# Mutating a nanobody against an HMA domain

The nanobody in this tutorial covers a mostly helical surface of an HMA domain-containing protein from Pseudomonadota. Along one helix, small residues lie among a histidine, a glutamate and two arginines, while a neighboring helix contributes alanines. Nothing here has been tested at the bench: the structures and all effects on binding are computed.

The target sequence: MQRYKIEDMTCGHCASTVERAIRGVDPTAAIKVDLGTKEVSVETATNRAAIAEALDAAGYKSLPL

The starting nanobody: QVQLQESGGGLVQPGGSLRLSCAASGFTFSKYFMSWVRQAPGEGREWVSDISTDGTNRYYADSVKGRFTIARDNVKNTLYLLMDSLKSDDTAVYYCARFAYPTAYGGDEDYWGQGTQVTVSS

Folding the sequences together gives this model.
């Protein structure tokens, strides 16, 4: 399971956009977003670099945890 | 030829309810997150709600949380917005939208419907 901190994820649309970006690279990923902690958890076979790149392309810098 | 066609708007009293529908064609509906966005007269567009591809995750603006429900039917290629406890502040043109994926297949763009008018007035 991969976890990321995303400081700019401040609202429901932000959370939705983060999830949508990840599903763009892995449509079958299990994704859990926590707006209170600004963290996203991803169960995926996709490597961390591809996930981080997808988030960055959506405008969300991420910090792997 | 992505097409999004909203319907179900109308005039309703405060406290009333409406169900908006959006018929989608020209793309594989079940592969895309879908959205509702609204625009009140003289204002910018305001995001209302998003729904994930299979409907398992649903997101709402704080202004509508607890009153609006987004849903989708991937067999009928239709997006819904169930609006309850309507207020005058909800008066707007409501648009069905498909936002581009950040890692988009072939450089996808945002697509919008024509909109459906919702008017909440006593």
């Amino acid at each position: 399971m991969q976890r990321y901190k995303i400081e700019d994820m401040t609202c429901g649309h932000c959370a939705s956009t983060v999830e949508r970006a990840i599903r763009g690279v892995d449509p079958t990923a299990a994704i859990k977003v926590d707006l209170g902690t600004k963290e996203v958890s991803v169960e995926t076979a996709t490597n961390r670099a591809a996930i981080a790149e997808a988030l960055d392309a959506a405008g969300y810098k991420s910090l792997p945890l | 030829q992505v097409q999004l066609q909203e319907s179900g708007g109308g005039l309703v009293q405060p406290g009333g309810s409406l169900r908006l529908s959006c018929a989608a064609s020209g793309f594989t509906f079940s592969k895309y997150f879908m959205s509702w966005v609204r625009q009140a007269p003289g204002e910018g567009r305001e995001w209302v709600s998003d729904i994930s591809t299979d409907g398992t995750n649903r997101y709402y603006a704080d202004s509508v949380k607890g009153r609006f429900t987004i849903a989708r039917d991937n067999v009928k290629n239709t997006l819904y917005l169930l609006m309850d406890s309507l207020k005058s502040d909800d008066t707007a043109v409501y648009y069905c939208a498909r936002f581009a994926y950040p890692t988009a297949y072939g450089g996808d763009e945002d697509y919008w419907g024509q909109g459906t008018q919702v008017t909440v007035s006593s």

Numbering runs sequentially along each chain, without an antibody scheme. Every mutation is in the nanobody, and each trial is compared with the parent, the best design so far.

## Phe33 to Ile, Asp50 to Gly

Phe33 in CDR1 rests against target Glu19, Arg20 and Arg23, while Asp50 in CDR2 hydrogen-bonds to target His13 and Ser16. What happens when they become Ile and Gly?

The pair is predicted to impair binding, so the parent stays. No reliable pose emerges, but losing both a broad ring and a hydrogen-bonding carboxylate is a plausible cause.

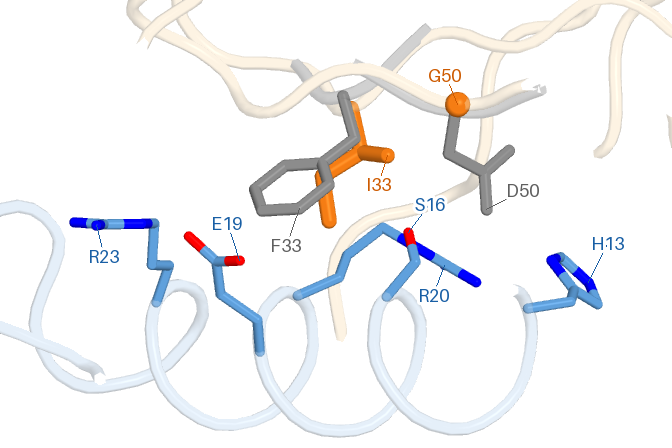
Phe33 to Ile and Asp50 to Gly on the parent's pose, with old side chains gray, new ones orange, and target His13, Ser16, Glu19, Arg20 and Arg23 blue. The close-ups each come from a single predicted structure, whose polar contacts are dashed; the description keeps to bonds found in a majority of the models.

## Phe33 to Arg, Tyr59 to Phe

Tyr59 in CDR2 covers target Gly12, Ala15 and Ser16 and hydrogen-bonds to Glu19. How does Phe fare there, with Arg replacing Phe33?

This variant comes out behind in the prediction, with its placement uncertain. Phe lacks the hydroxyl that reaches target Glu19, and Arg33 may be repelled by the target's arginines.

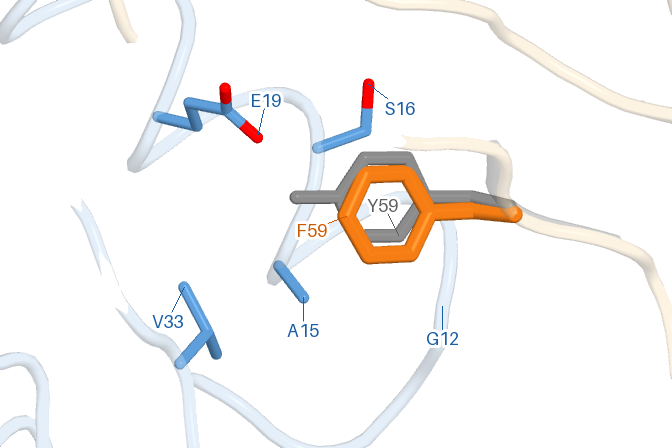
Tyr59 to Phe on the parent's pose, near target Ala15, Ser16 and Glu19.

## Phe33 to Val, Tyr59 to Arg

Suppose the same two rings on the target helix become Val at 33 and Arg at 59. Which way does the prediction move?

It moves toward impaired binding, and no trustworthy pose is found. Val is probably too short to span the target's long side chains, and flexible Arg may fit poorly where a ring lies flat.

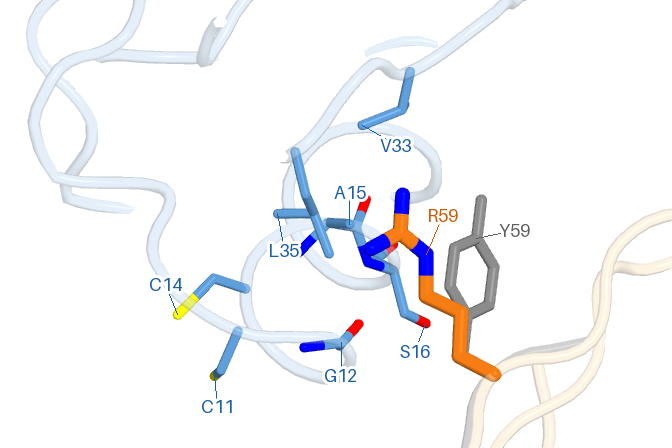
Tyr59 to Arg on the parent's pose, near target Gly12, Ala15 and Ser16.

## Tyr59 to Ile, Phe99 to Lys

Phe99 in CDR3 leans on target His13. What if it becomes Lys while Tyr59, a partner of target Glu19, becomes Ile?

The design falls behind in the prediction, leaving its contacts unresolved. Ile cannot supply tyrosine's hydrogen bond, and Lys may bring unwelcome positive charge near target Arg20.

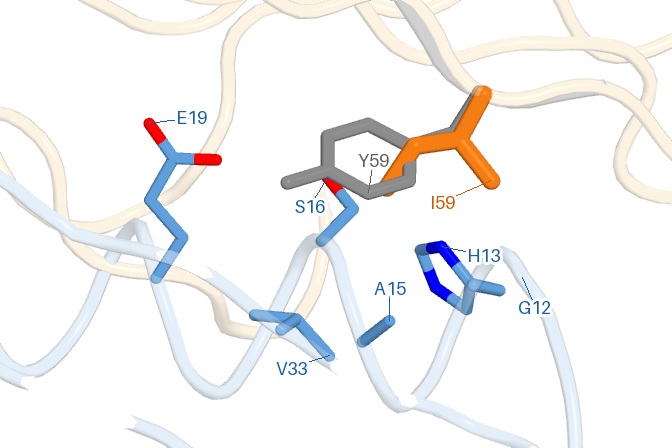
Tyr59 to Ile on the parent's pose, near target Ala15, Ser16 and Glu19.

## Phe33 to Asp, Tyr105 to Gln

Phe33 lies across the target's charged cluster, whereas Tyr105 in CDR3 only grazes target Gly24. What do Asp33 and Gln105 bring?

Together they are predicted to impair binding, and the starting design remains the parent. The pose is uncertain. Asp might attract the arginines, but it gives up the ring's surface and could repel target Glu19.

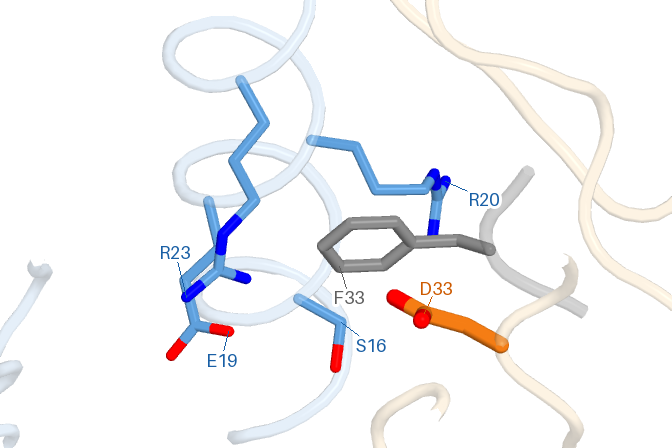
Phe33 to Asp, with target Glu19, Arg20 and Arg23.

## Ala100 to Gly, Tyr105 to Ile

Ala100 in CDR3 hydrogen-bonds through its backbone to target Arg20. What follows from trimming it to Gly and exchanging Tyr105, beside target Gly24, for Ile?

The variant comes out ahead in the prediction and becomes the parent. Gly100 keeps its bond, the Phe99 backbone now also bonds to target Arg20, and Ile105 makes no lasting contact. Glycine's flexibility may let the loop settle around the arginine, although either mutation could be responsible.

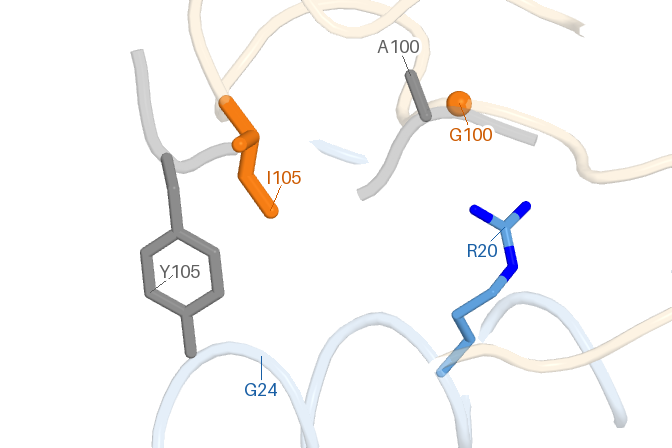
Ala100 to Gly and Tyr105 to Ile, with target Arg20 and Gly24.

## Ser52 to Thr, Asn57 to Leu

In CDR2, Ser52 brushes target Glu19, while Asn57 sits against it and hydrogen-bonds to it. How do Thr52 and Leu57 compare?

They come out far behind in the prediction, without a dependable pose. Leu probably leaves the glutamate's charge beside a hydrocarbon that cannot donate a hydrogen bond.

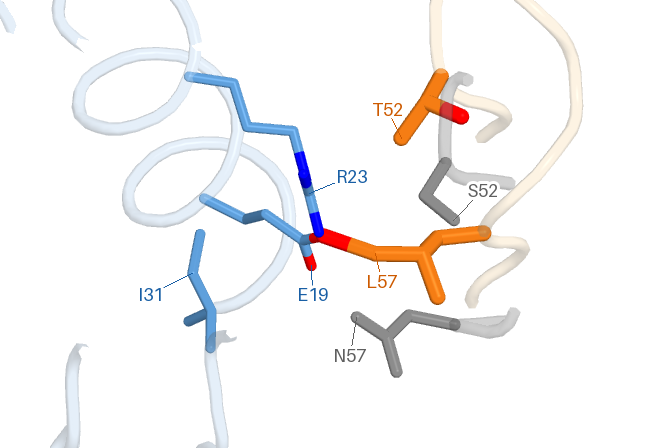
Ser52 to Thr and Asn57 to Leu, with target Glu19, Arg23 and Ile31.

## Gly100 to Gln, Ala104 to Met

The Gly100 backbone holds target Arg20, and Ala104 in CDR3 just reaches target Ala57. What is the effect of lengthening them to Gln and Met?

The change is predicted to impair binding. Gln100 only skims target Arg20, the backbone bonds from positions 99 and 100 disappear, and Met104 finds no steady partner. A long side chain at 100 may distort the loop.

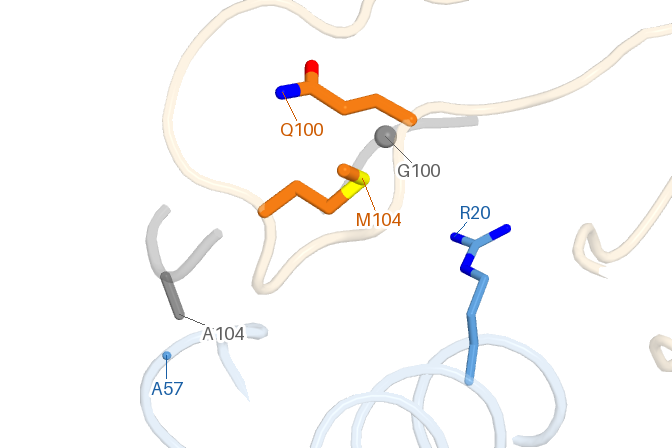
Gly100 to Gln and Ala104 to Met, with target Arg20 and Ala57.

## Asn57 to Arg, Phe99 to Leu

Asn57 bonds to target Glu19, and Phe99 meets target His13 with its ring and Arg20 with its backbone. Where do Arg57 and Leu99 leave the design?

They leave it behind the parent in the prediction, with no settled pose. Arg could pair with glutamate in principle, but may be too long here. Leu's share is unclear.

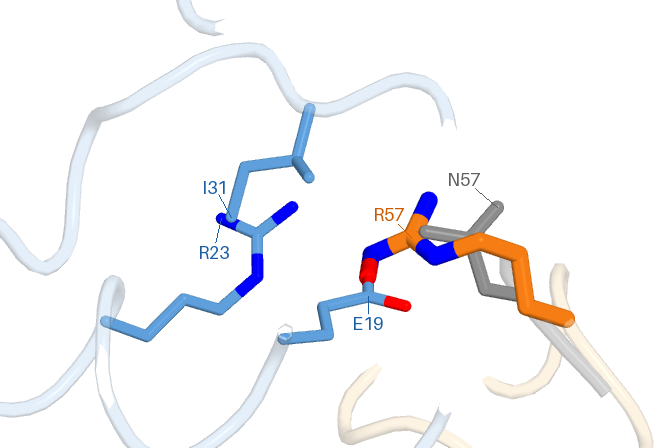
Asn57 to Arg, with target Glu19, Arg23 and Ile31.

## Gly100 to Asp, Ala104 to His

Now Gly100, bonded to target Arg20, becomes Asp, and Ala104, near target Ala57, becomes His. What would you expect?

Impaired binding is predicted. Asp100 loses the backbone bond and hardly meets the arginine, while His104 has no consistent contact. Loop shape seems to matter more here than complementary charge.

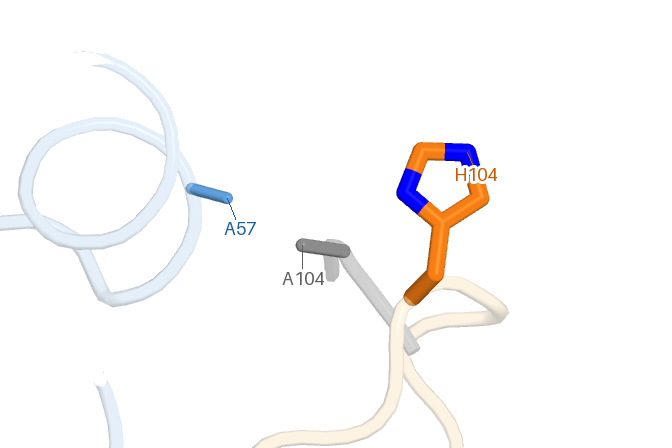
Ala104 to His, with target Ala57.

## Tyr59 to Thr, Ala104 to Glu

Tyr59 spans the target helix from Gly12 to Glu19, and Ala104 lightly touches target Ala57. How does the design respond to Thr59 and Glu104?

It drops far behind in the prediction and cannot be placed reliably. Thr retains a hydroxyl but probably lacks the reach, and Glu may be ill suited to the target's alanine patch.

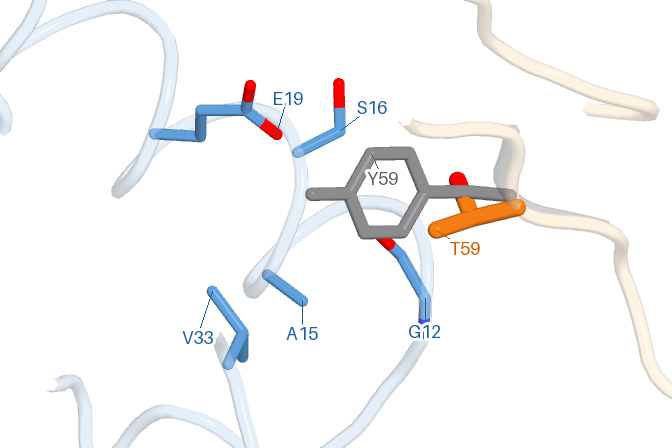
Tyr59 to Thr on the parent's pose, near target Gly12, Ser16 and Glu19.

## Ser52 to Asn, Phe99 to Pro

Ser52 has only a glancing contact with target Glu19, while Phe99 engages target His13 and Arg20. What comes of Asn52 with Pro99?

The pair is predicted to improve binding and is carried forward. Asn52 nestles against target Glu19 and hydrogen-bonds to it, and Pro99 rests on target Arg20 in place of the old contacts. Asp50 gains a salt bridge to that arginine, and Asn57 bonds to the backbone of target Ile31. Both Asp50 and framework Trp47 lose their hydrogen bonds to target His13. The gains apparently outweigh these losses, though neither mutation can be credited alone.

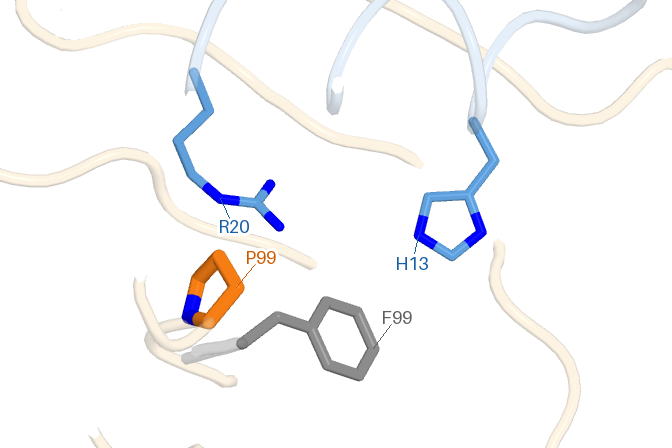
Phe99 to Pro, with target His13 and Arg20.

## Asp50 to Pro, Gly100 to Asn

Asp50 now bonds to target Ser16 and shares target Arg20 with Gly100. What if Pro takes position 50 and Asn position 100?

Binding is predicted to be severely impaired, and the pose is undetermined. Pro removes the carboxylate and may disturb its strand, while Asn could reshape CDR3.

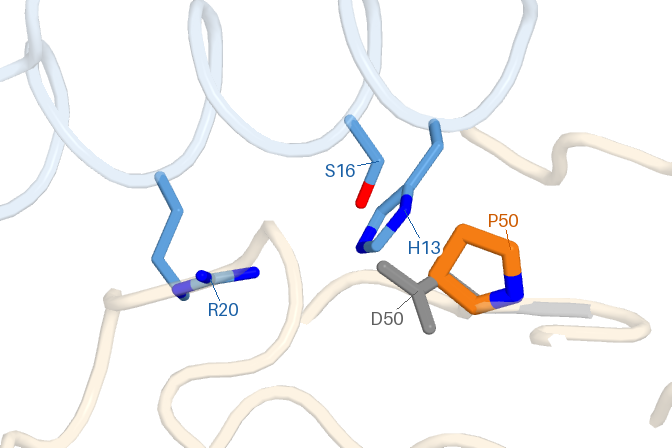
Asp50 to Pro on the parent's pose, near target His13, Ser16 and Arg20.

## Phe33 to Leu, Tyr59 to Phe

Phe33 and Tyr59 both still contact the target helix, including Glu19. How do the chemically similar Leu33 and Phe59 perform?

They land far behind in the prediction, with no convincing pose. Hydrophobicity alone seems insufficient: the flat ring at 33, the hydroxyl at 59, or both may be needed.

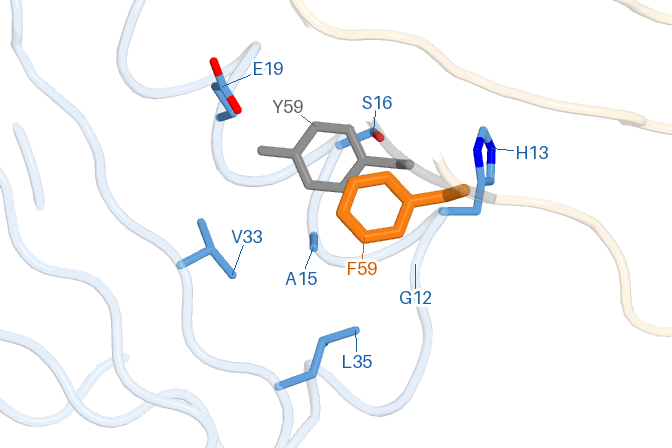
Tyr59 to Phe, with target Ala15, Ser16 and Glu19.

## Phe33 to Asp, Thr103 to Trp

Thr103 in CDR3 sits against target Ala21 and Ala54. What results from Trp there, together with Asp in place of Phe33 on the charged cluster?

The combination is predicted to impair binding greatly. Its contacts cannot be read with confidence, but Trp may crowd the alanines, compounding the loss of the Phe33 ring.

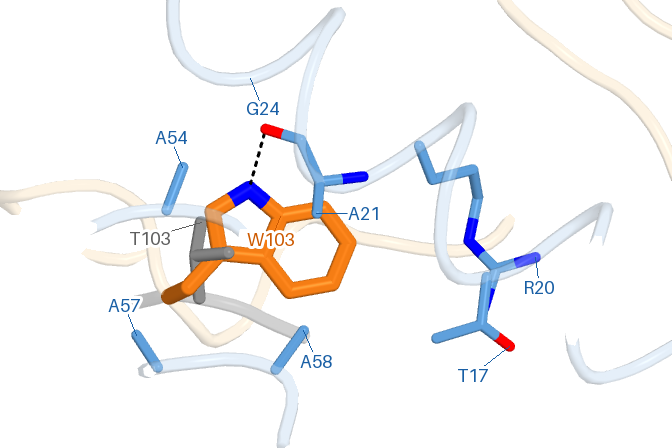
Thr103 to Trp, with target Ala21, Ala54 and Ala58.

## Asp50 to Thr, Pro102 to Val

Pro102 in CDR3 tucks among target Thr17, Arg20, Ala21 and Ala58, and Asp50 pairs with that same arginine. How does Thr50 with Val102 turn out?

It trails the parent by a wide margin in the prediction, with no clear pose. Thr cannot form the salt bridge, and Val may loosen a turn that proline holds rigid.

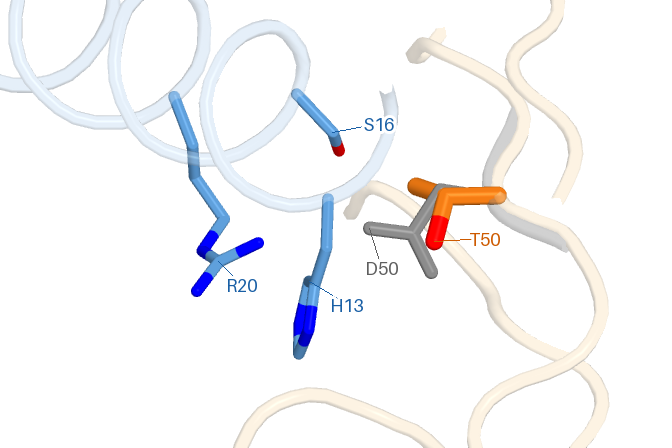
Asp50 to Thr on the parent's pose, near target Ser16 and Arg20.

## Phe33 to Ser, Asn57 to Asp

Asn57 links target Glu19 and the Ile31 backbone, and Phe33 also touches that glutamate. What do Ser33 and Asp57 do?

They are predicted to impair binding sharply, and the placement is unreliable. Ser offers little packing surface, and Asp replaces a hydrogen-bond donor with a charge likely to repel the glutamate.

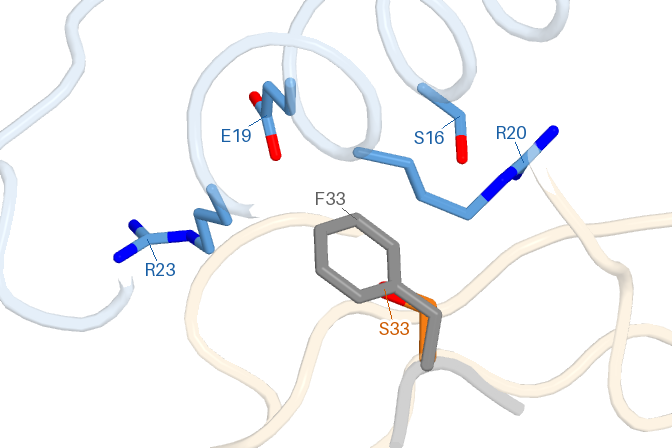
Phe33 to Ser, with target Glu19, Arg20 and Arg23.

## Asn57 to Trp, Tyr59 to Arg

Both Asn57 and Tyr59 hydrogen-bond to target Glu19. What happens with Trp57 and Arg59, which are also donors?

The variant finishes far behind in the prediction, lacking a credible pose. These differently shaped side chains probably cannot put their donors where the glutamate needs them.

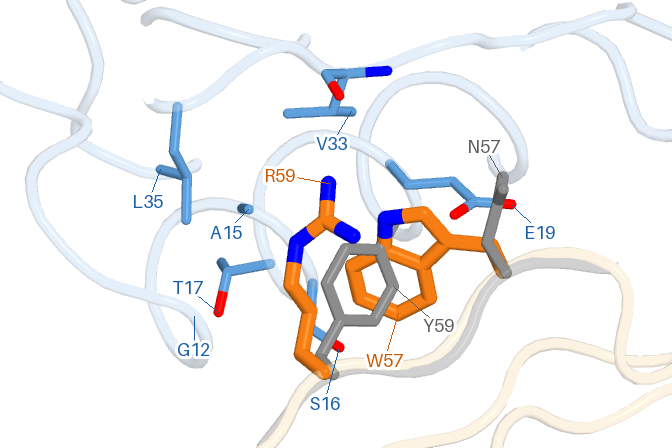
Asn57 to Trp and Tyr59 to Arg on the parent's pose, near target Ala15, Ser16 and Glu19.

## Ile105 to Lys, Glu109 to Tyr

Neither Ile105 nor Glu109, both in CDR3, keeps steady contact with the target. What follows when they become Lys and Tyr?

The design comes out far ahead in the prediction, and both mutations are kept. Lys105 has no regular partner, and Tyr109 merely grazes target His13. Meanwhile, Tyr59 loses its packing against target Gly12, as does Tyr101 against target Arg20. These contacts do not explain the gain.

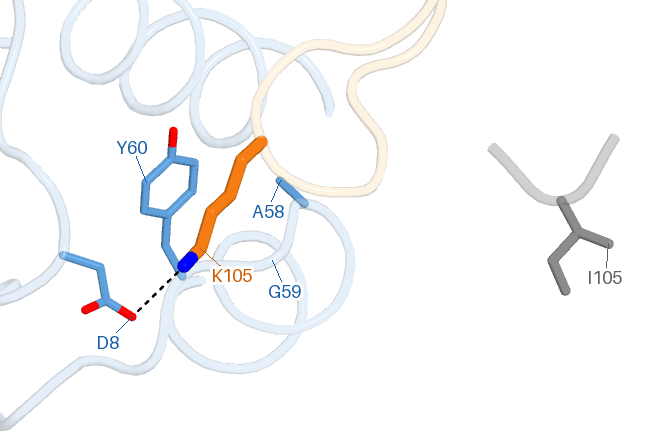
Ile105 to Lys, with the parent laid onto the new pose, near target Asp8, Ala58, Gly59 and Tyr60.

## The resulting design

The best design overall carries Ser52 to Asn, Phe99 to Pro, Ala100 to Gly, Tyr105 to Lys (by way of Ile) and Glu109 to Tyr. It is far ahead of the start in the prediction, and its interface is modelled with confidence.

Its sequence: QVQLQESGGGLVQPGGSLRLSCAASGFTFSKYFMSWVRQAPGEGREWVSDINTDGTNRYYADSVKGRFTIARDNVKNTLYLLMDSLKSDDTAVYYCARPGYPTAKGGDYDYWGQGTQVTVSS

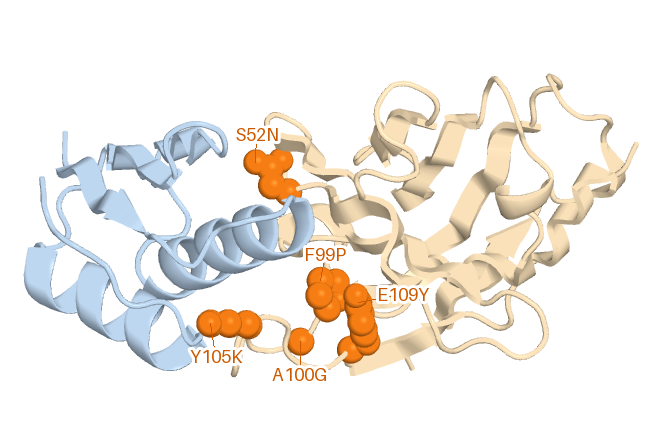
The whole final complex, with the target pale blue, the nanobody pale orange and side chains that differ from the start as orange spheres.

## What this target wants from a binder

Since mutations come in pairs, preferences at single positions are inferences. The predictions favor a binder organized around target Glu19 and Arg20. The glutamate takes neutral hydrogen-bond donors from nanobody Asn52, Asn57 and Tyr59, with Asn57 also reaching the backbone of target Ile31. The arginine takes a salt bridge from nanobody Asp50, a backbone bond from Gly100, and packing from Pro99 and Pro102.

Around this center, the predictions favor aromatic rings along the helix: Phe33 on target Glu19, Arg20 and Arg23, Tyr59 on target Ala15 and Ser16, and the unvaried Trp47 on target Gly12 and His13. Compact residues suit the alanine patch, where Pro102 meets target Ala21 and Ala58, and Ala104 bonds to target Ala58 backbone to backbone. Lys105 and Tyr109 are favored together despite minimal contact, so the rim of the interface deserves attention too.

The predictions argue against replacing Phe33, Asp50, Asn57 or Tyr59, even with close relatives, and against long or bulky side chains at 100, 103 and 104. They give no support to adding a charge simply because the opposite one lies nearby, and instead favor side chains whose length and shape put each polar group within reach of its partner.